Student: A glycine, the one residue without a side chain, sits mid-helix in the binding site of this target, a MarR family transcriptional regulator from Hyphomicrobiales.

Target sequence: MTRALNLQWHSLAFSAFIFHEIVDNPQEDETPQSRLKQIGMMSVLYIMHQGHQQLTLSNIVELTGLTRTGVTETIDPLVRRGLLTEKFVKNSMGRGKARQFDIAPQILEKLRSFQPDSNSEPSER

Starting 67-residue minibinder: DEVERKIRKALRKAIRLNKKLKSEKDPEEMFEAFLDIMATIMFAEDQKRAIQIEFRLVDEVDEEMNQ

Folding the sequences together gives this model.
């Protein structure tokens, strides 16, 4: 019970944070459609993260069904916003090999610090 | 297809609200529509298919509503 509830609360808190970060901080060249795609992409990447999948372009293309260009056009603004971090190699050996992303650690840290179930007083204390 | 129908309905609401996003109060309703999409995906029997439906429908619904 508690473990399943924690996973759901983390997903909801993540979604709320990402939604507001994107909606409250529009970038000049963004269309409304681009913002919706960015929000949806972050939610998918979070699902992949919880499933311990690597966030590579190939995996994201396979999961979303978007073209490689469609994925990069949605992901690049997310990296620019600081919501994703980017690495170019899995082992950090080569330069500019494959793009691998991660959800920014500061977002994951904030989710743990806030305890997203503050609305429903848990019986932890 | 029930999954597609639910996602389409939620996307229509989110896109309409997103195009009217000029008030700070409107984001709450838009967020609720987005949560409906997420819940539909999370509880779908085939999550991969549900995710692909969402991304396909974003462009389709937006085009339908641009008329």
């Amino acid at each position: 019970m508690t473990r399943a509830l924690n996973l759901q609360w983390h997903s909801l808190a993540f979604s709320a944070f990402i939604f507001h970060e994107i909606v409250d901080n529009p970038q000049e060249d963004e269309t409304p459609q681009s913002r919706l795609k960015q929000i949806g992409m972050m939610s998918v990447l979070y699902i992949m993260h919880q499933g311990h999948q690597q966030l590579t372009l190939s995996n994201i293309v396979e999961l979303t069904g978007l073209t490689r260009t469609g994925v990069t056009e949605t992901i690049d603004p997310l990296v620019r916003r600081g919501l994703l971090t980017e690495k170019f190699v899995k082992n950090s050996m080569g330069r500019g090999k494959a793009r691998q992303f991660d959800i920014a650690p500061q977002i994951l840290e904030k989710l743990r610090s806030f305890q997203p179930d503050s609305n429903s007083e848990p019986s932890e204390r | 297809d029930e999954v597609e129908r639910k996602i389409r309905k939620a996307l229509r609401k989110a896109i309409r609200l997103n195009k009217k996003l000029k008030s700070e109060k409107d984001p709450e309703e838009m967020f609720e529509a987005f949560l409906d999409i997420m819940a539909t995906i999370m509880f779908a029997e085939d999550q991969k298919r549900a995710i692909q439906i969402e991304f396909r429908l974003v462009d389709e619904v937006d085009e339908e509503m641009n008329q």

Tutor: All structures and binding outcomes here are computed, not measured. Each variant makes substitutions in the template, meaning the best binder so far.

Student: Binder Phe31 touches target Ser15, Ala16 and Phe19, while binder Ile51 and Phe55 cover the patch around target Val44. Which way does binding move with F31E, I51T and F55E?

Tutor: Sharply downward, in the prediction, with no reliable placement on the target. Two charges and a hydroxyl probably suit these largely nonpolar surfaces poorly.

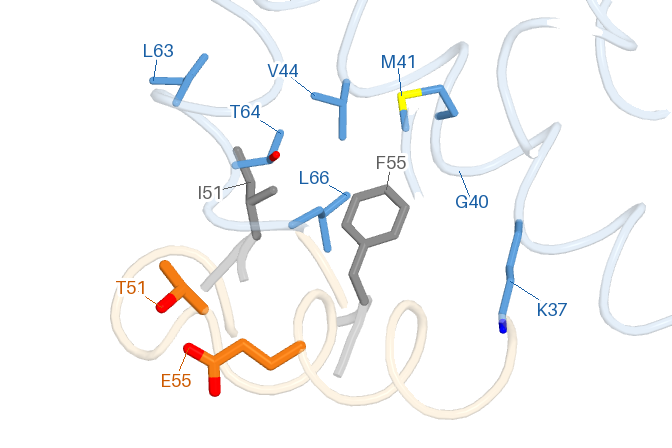
F55E and I51T near target Met41, Val44 and Leu63, with old side chains gray, new ones orange and target residues blue. Dashes in these pictures mark polar contacts in a single prediction; the description keeps to bonds found in a majority of the models.

Student: Binder Lys48 forms a salt bridge with target Glu62, and binder Gln52 hydrogen-bonds to the target backbone at Glu62 and Leu63. Does a K48E, Q52N variant bind more tightly or more loosely?

Tutor: Far more loosely, as modelled, and its position is uncertain. Glutamate may repel target Glu62, and the shorter asparagine may not reach the backbone.

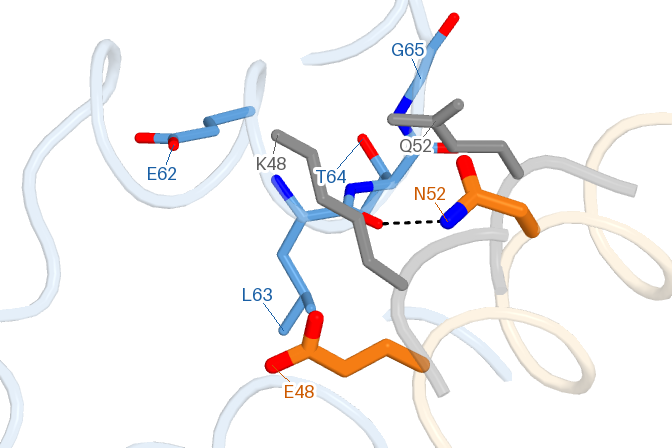
Q52N and K48E beside target Glu62, Leu63 and Thr64.

Student: How do K19Q and F55T affect recognition? Binder Lys19 has no lasting contact, whereas Phe55 meets target Gly40, Met41, Val44, Thr64 and Leu66.

Tutor: Predicted recognition suffers badly, leaving no dependable complex. The likelier cause is threonine's inability to cover the ring's broad patch.

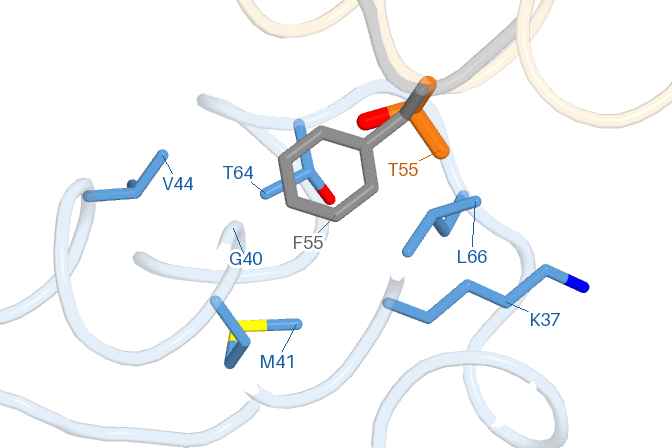
F55T, overlaid on the template's pose, near target Gly40, Met41 and Val44.

Student: Binder Ile51 rests against target Val44 and Leu63, and binder Asp62 against target Gln33. What happens with I51S and D62E?

Tutor: Expected binding decreases greatly, and no clear arrangement emerges. Serine plausibly leaves a hydrophobic gap, though D62E may contribute.

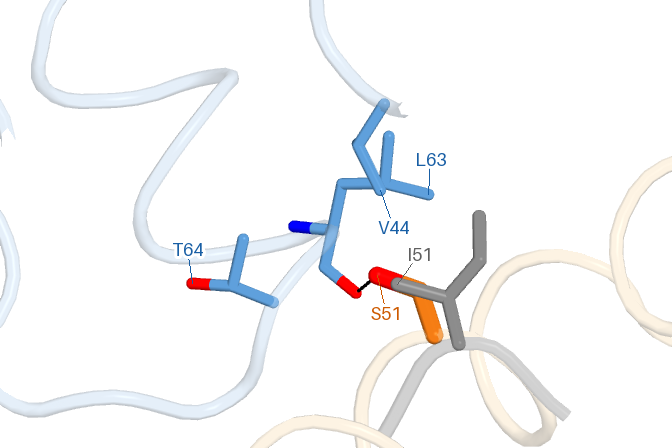
I51S beside target Val44, Leu63 and Thr64.

Student: Where does binding go with L35K, K48E and I51M? The original residues touch target Leu12, Glu62 and Val44 respectively, the latter two sharing target Leu63.

Tutor: Steeply downward, by prediction, without a trustworthy pose. Lysine beside a leucine and one acid beside another could both hurt, so methionine's part is unclear.

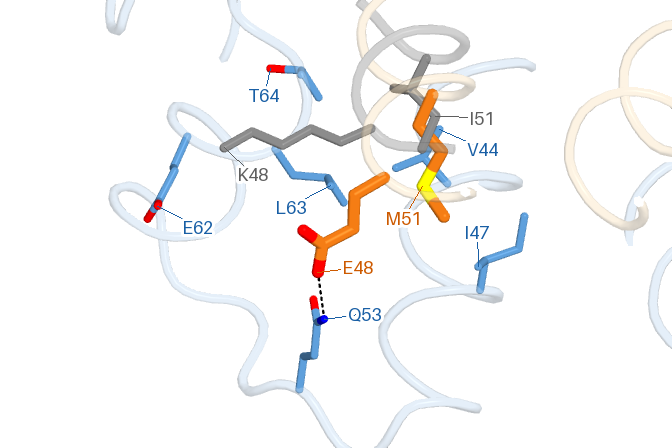
I51M and K48E near target Val44, Glu62 and Leu63.

Student: Does D62L alone, replacing the aspartate against target Gln33, tighten or loosen binding?

Tutor: It loosens predicted binding, and the placement becomes uncertain. This position probably prefers a polar partner for the target's glutamine.

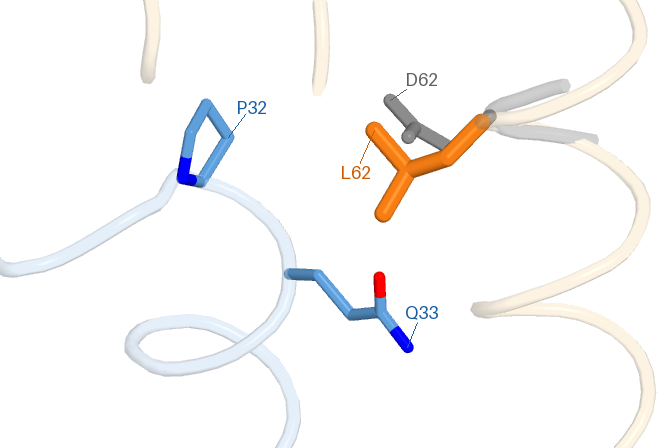
D62L beside target Pro32 and Gln33.

Student: What do F31I and V58L do to recognition? Binder Phe31 lies on target Ser15, Ala16 and Phe19, and binder Val58 on target Lys37.

Tutor: Modelled recognition looks essentially the same, so the template stays. Ile31 trades target Ser15 for His20, Leu58 keeps target Lys37, and binder Met42 gains target Leu12. Position 31 apparently manages without a ring.

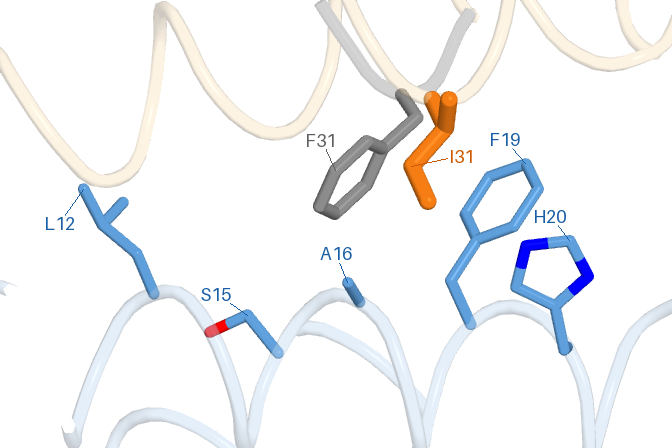
F31I near target Ala16, Phe19 and His20.

Student: Suppose L35D and I51L go in, where the leucine meets target Leu12 and the isoleucine meets target Val44 and Leu63. What happens?

Tutor: Computed binding decreases steeply, with no convincing complex. Aspartate may be costly beside target Leu12, but leucine's different branching at binder position 51 could matter too.

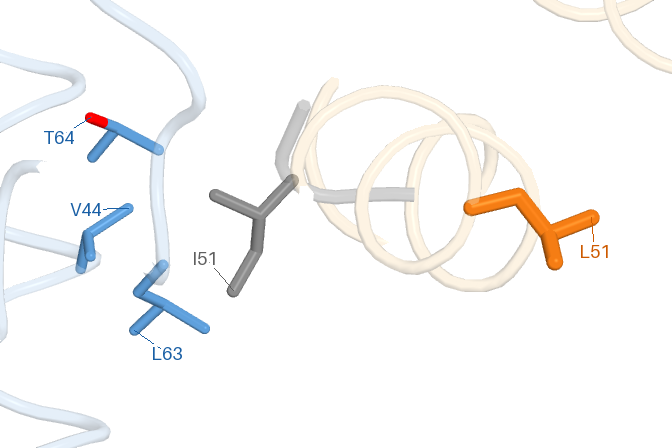
I51L, overlaid on the template's pose, near target Val44 and Leu63.

Student: F31M and F55L replace the rings against target Phe19 and Met41 respectively. Which way does binding move?

Tutor: Downward, in the prediction, and the pose is unresolved. Since position 31 tolerates isoleucine, losing the ring at 55 is the stronger suspect.

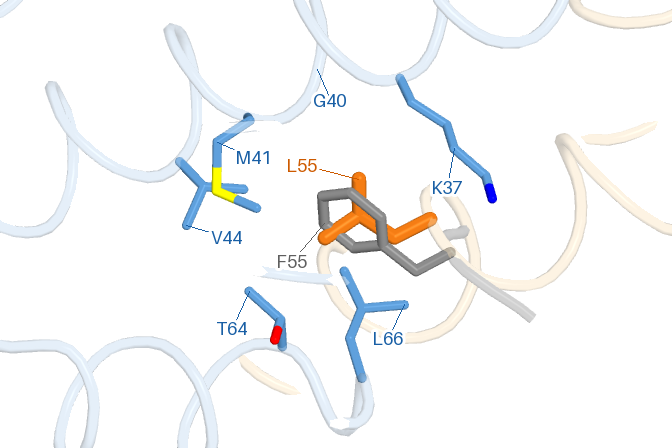
F55L among target Gly40, Met41, Val44 and Leu66.

Student: Binder Asn18 hydrogen-bonds to the backbone of target Pro32 and touches target Leu36, while binder Gln52 bonds to the backbone of target Glu62 and Leu63. Is binding tighter or looser with N18A and Q52R?

Tutor: Neither; predicted binding is similar, and the template stands. Ala18 only touches target Pro32, but Arg52 keeps glutamine's backbone bonds, suggesting that a long donor serves there. Small packing gains elsewhere may offset the losses.

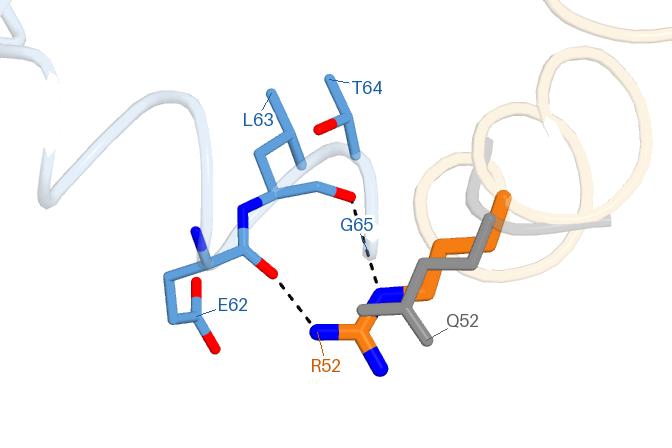
Q52R beside target Glu62, Leu63, Thr64 and Gly65.

Student: Binder Ile15 contacts target Leu36, and binder Phe43 just grazes target Gln8. How does recognition respond to I15L and F43Q?

Tutor: Predicted recognition improves, and this variant becomes the template. Leu15 reaches target Pro32 and Gln33 as well as Leu36, while Gln43 has no lasting partner. Leucine's wider reach is the likely benefit, though it is not isolated.

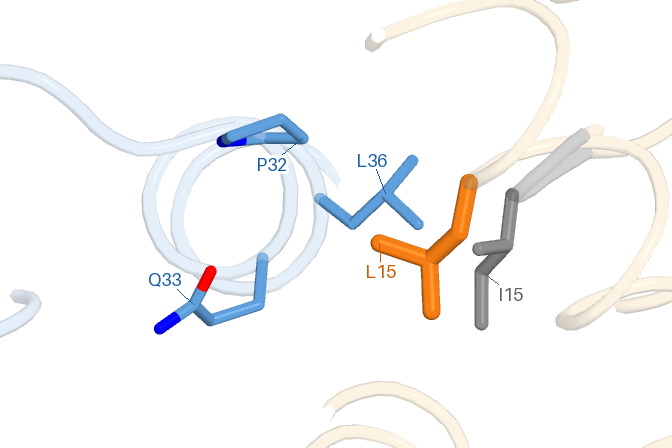
I15L near target Pro32, Gln33 and Leu36.

Student: What happens with P27K, where the proline only brushes target Phe19?

Tutor: Expected binding increases, so the template takes it on. Lys27 lies against target Val23 and forms a salt bridge with target Asp24. Its long nonpolar stem and charged tip seem to suit that pair.

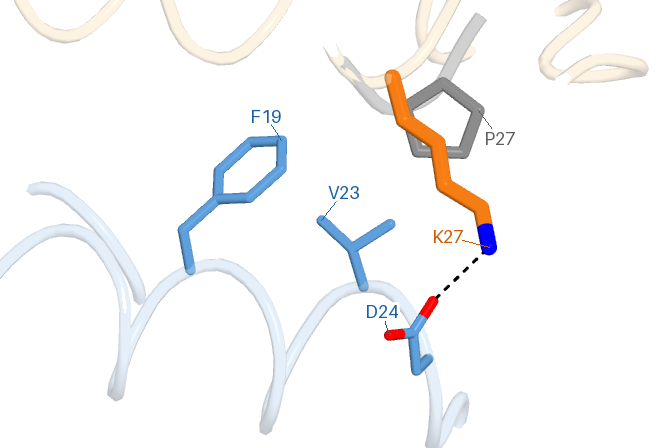
P27K near target Phe19, Val23 and Asp24.

Student: Binder Phe31 still touches target Ser15, Ala16 and Phe19, binder Met42 touches target Ile47, and binder Gln43 is free. Where do F31L, M42L and Q43F move binding?

Tutor: Upward, as modelled, and all are kept. Leu31 holds target Ala16 and Phe19, Leu42 spans target Ser11, Leu12 and Ile47, and the restored Phe43 meets target Gln8. Binder Phe34 gains target Ser15, while binder Leu35 loses target Leu12. The binder's second helix probably fits better overall, but no single substitution can take the credit.

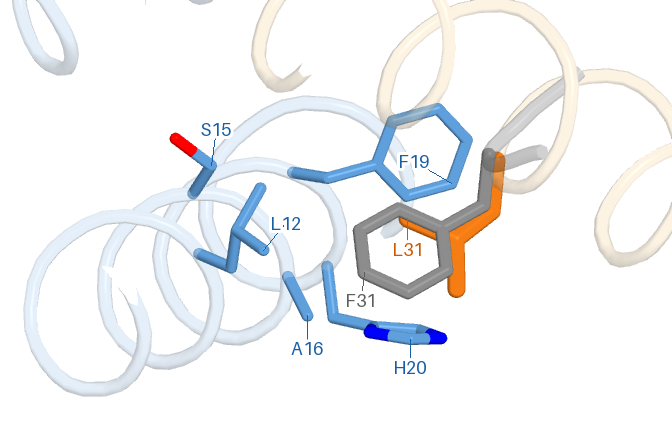
F31L near target Ser15, Ala16 and Phe19.

Student: Binder Met38 sits on target Ser43, and binder Leu42 on target Ser11, Leu12 and Ile47. Do M38L and L42F bind more tightly or more loosely than the template?

Tutor: More loosely, by prediction, so neither is kept. Leu38 adds target Leu12 and Phe42 adds target Gln8, yet binder Phe34 loses target Ser15. The contacts don't clearly explain the decline, though crowding is possible.

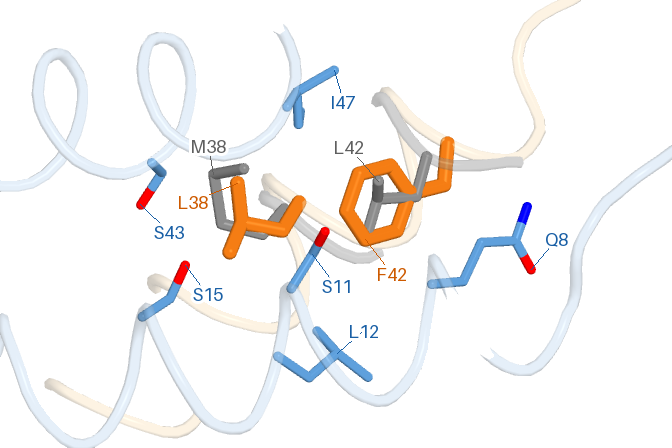
L42F and M38L near target Gln8, Leu12, Ser43 and Ile47.

Student: Binder Lys19 now touches target Pro32. What is the effect of K19M on recognition?

Tutor: Computed recognition is essentially unchanged, and the template keeps lysine. Methionine makes the same contact, so the charge seems unimportant there.

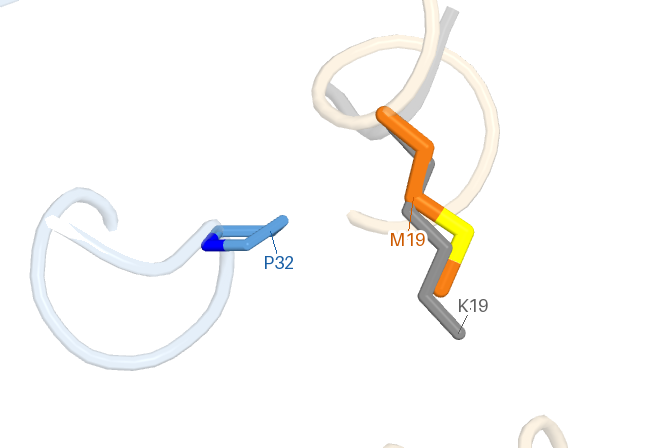
K19M beside target Pro32.

Student: Binder Glu54 skims target Gly40 and Val44, and binder Asp62 touches target Gln33. What happens with E54F and D62N?

Tutor: Predicted binding increases, and both join the template. Phe54 covers target Gly40, which binder Phe55 gives up, and Asn62 hydrogen-bonds to target Gln33. Glycine plausibly leaves room for a ring, and asparagine offers polar pairing that leucine cannot. Either substitution, or both, could be responsible.

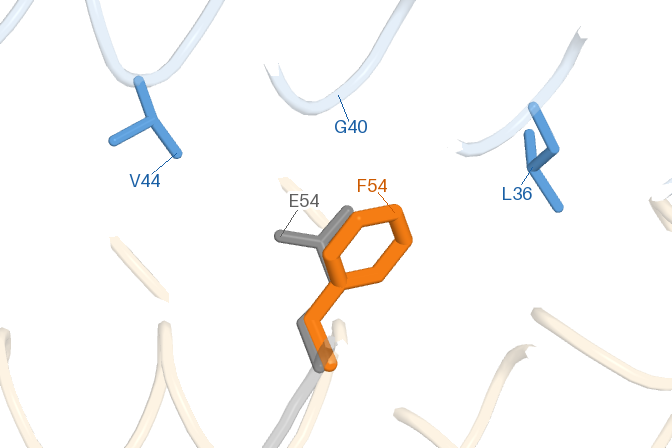
E54F near target Leu36, Gly40 and Val44.

Student: Which design ranks highest overall?

Tutor: That variant, which carries I15L, P27K, F31L, M42L, E54F and D62N. It is predicted to bind far better than the start, with a confidently modelled interface.

Its sequence: DEVERKIRKALRKALRLNKKLKSEKDKEEMLEAFLDIMATILFAEDQKRAIQIFFRLVDEVNEEMNQ

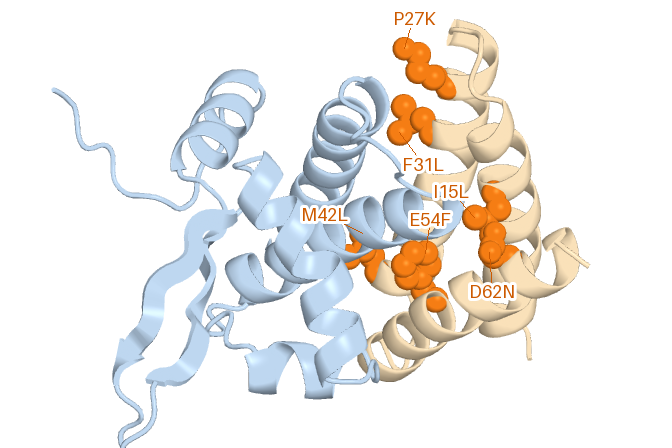
The whole final complex, with the target pale blue, the binder pale orange and side chains that differ from the start as orange spheres.

Student: So what does this target want from a binder?

Tutor: The predictions favor a hydrophobic centre. On the binder's third helix, that means Ile51 against target Val44 and Leu63, a ring at 54 over target Gly40, and another at 55 against target Met41 and Leu66. On the second, they favor leucines at 31 and 42, facing target Phe19 and Leu12 respectively, with binder Phe34, Leu35 and Met38 between them. On the first, Leu15 covers target Pro32 to Leu36.

Around that centre they favor matched polar groups: binder Lys27, Lys48 and Asp59 opposite target Asp24, Glu62 and Lys37, a long donor at 52 for the target backbone, and an amide at 62 for target Gln33.

They disfavor leucine at binder position 62. Judging only from combined substitutions, they also disfavor charges at binder positions 31, 35 or 55, small polar residues at 51 or 55, an acid at 48, and extra bulk at 42.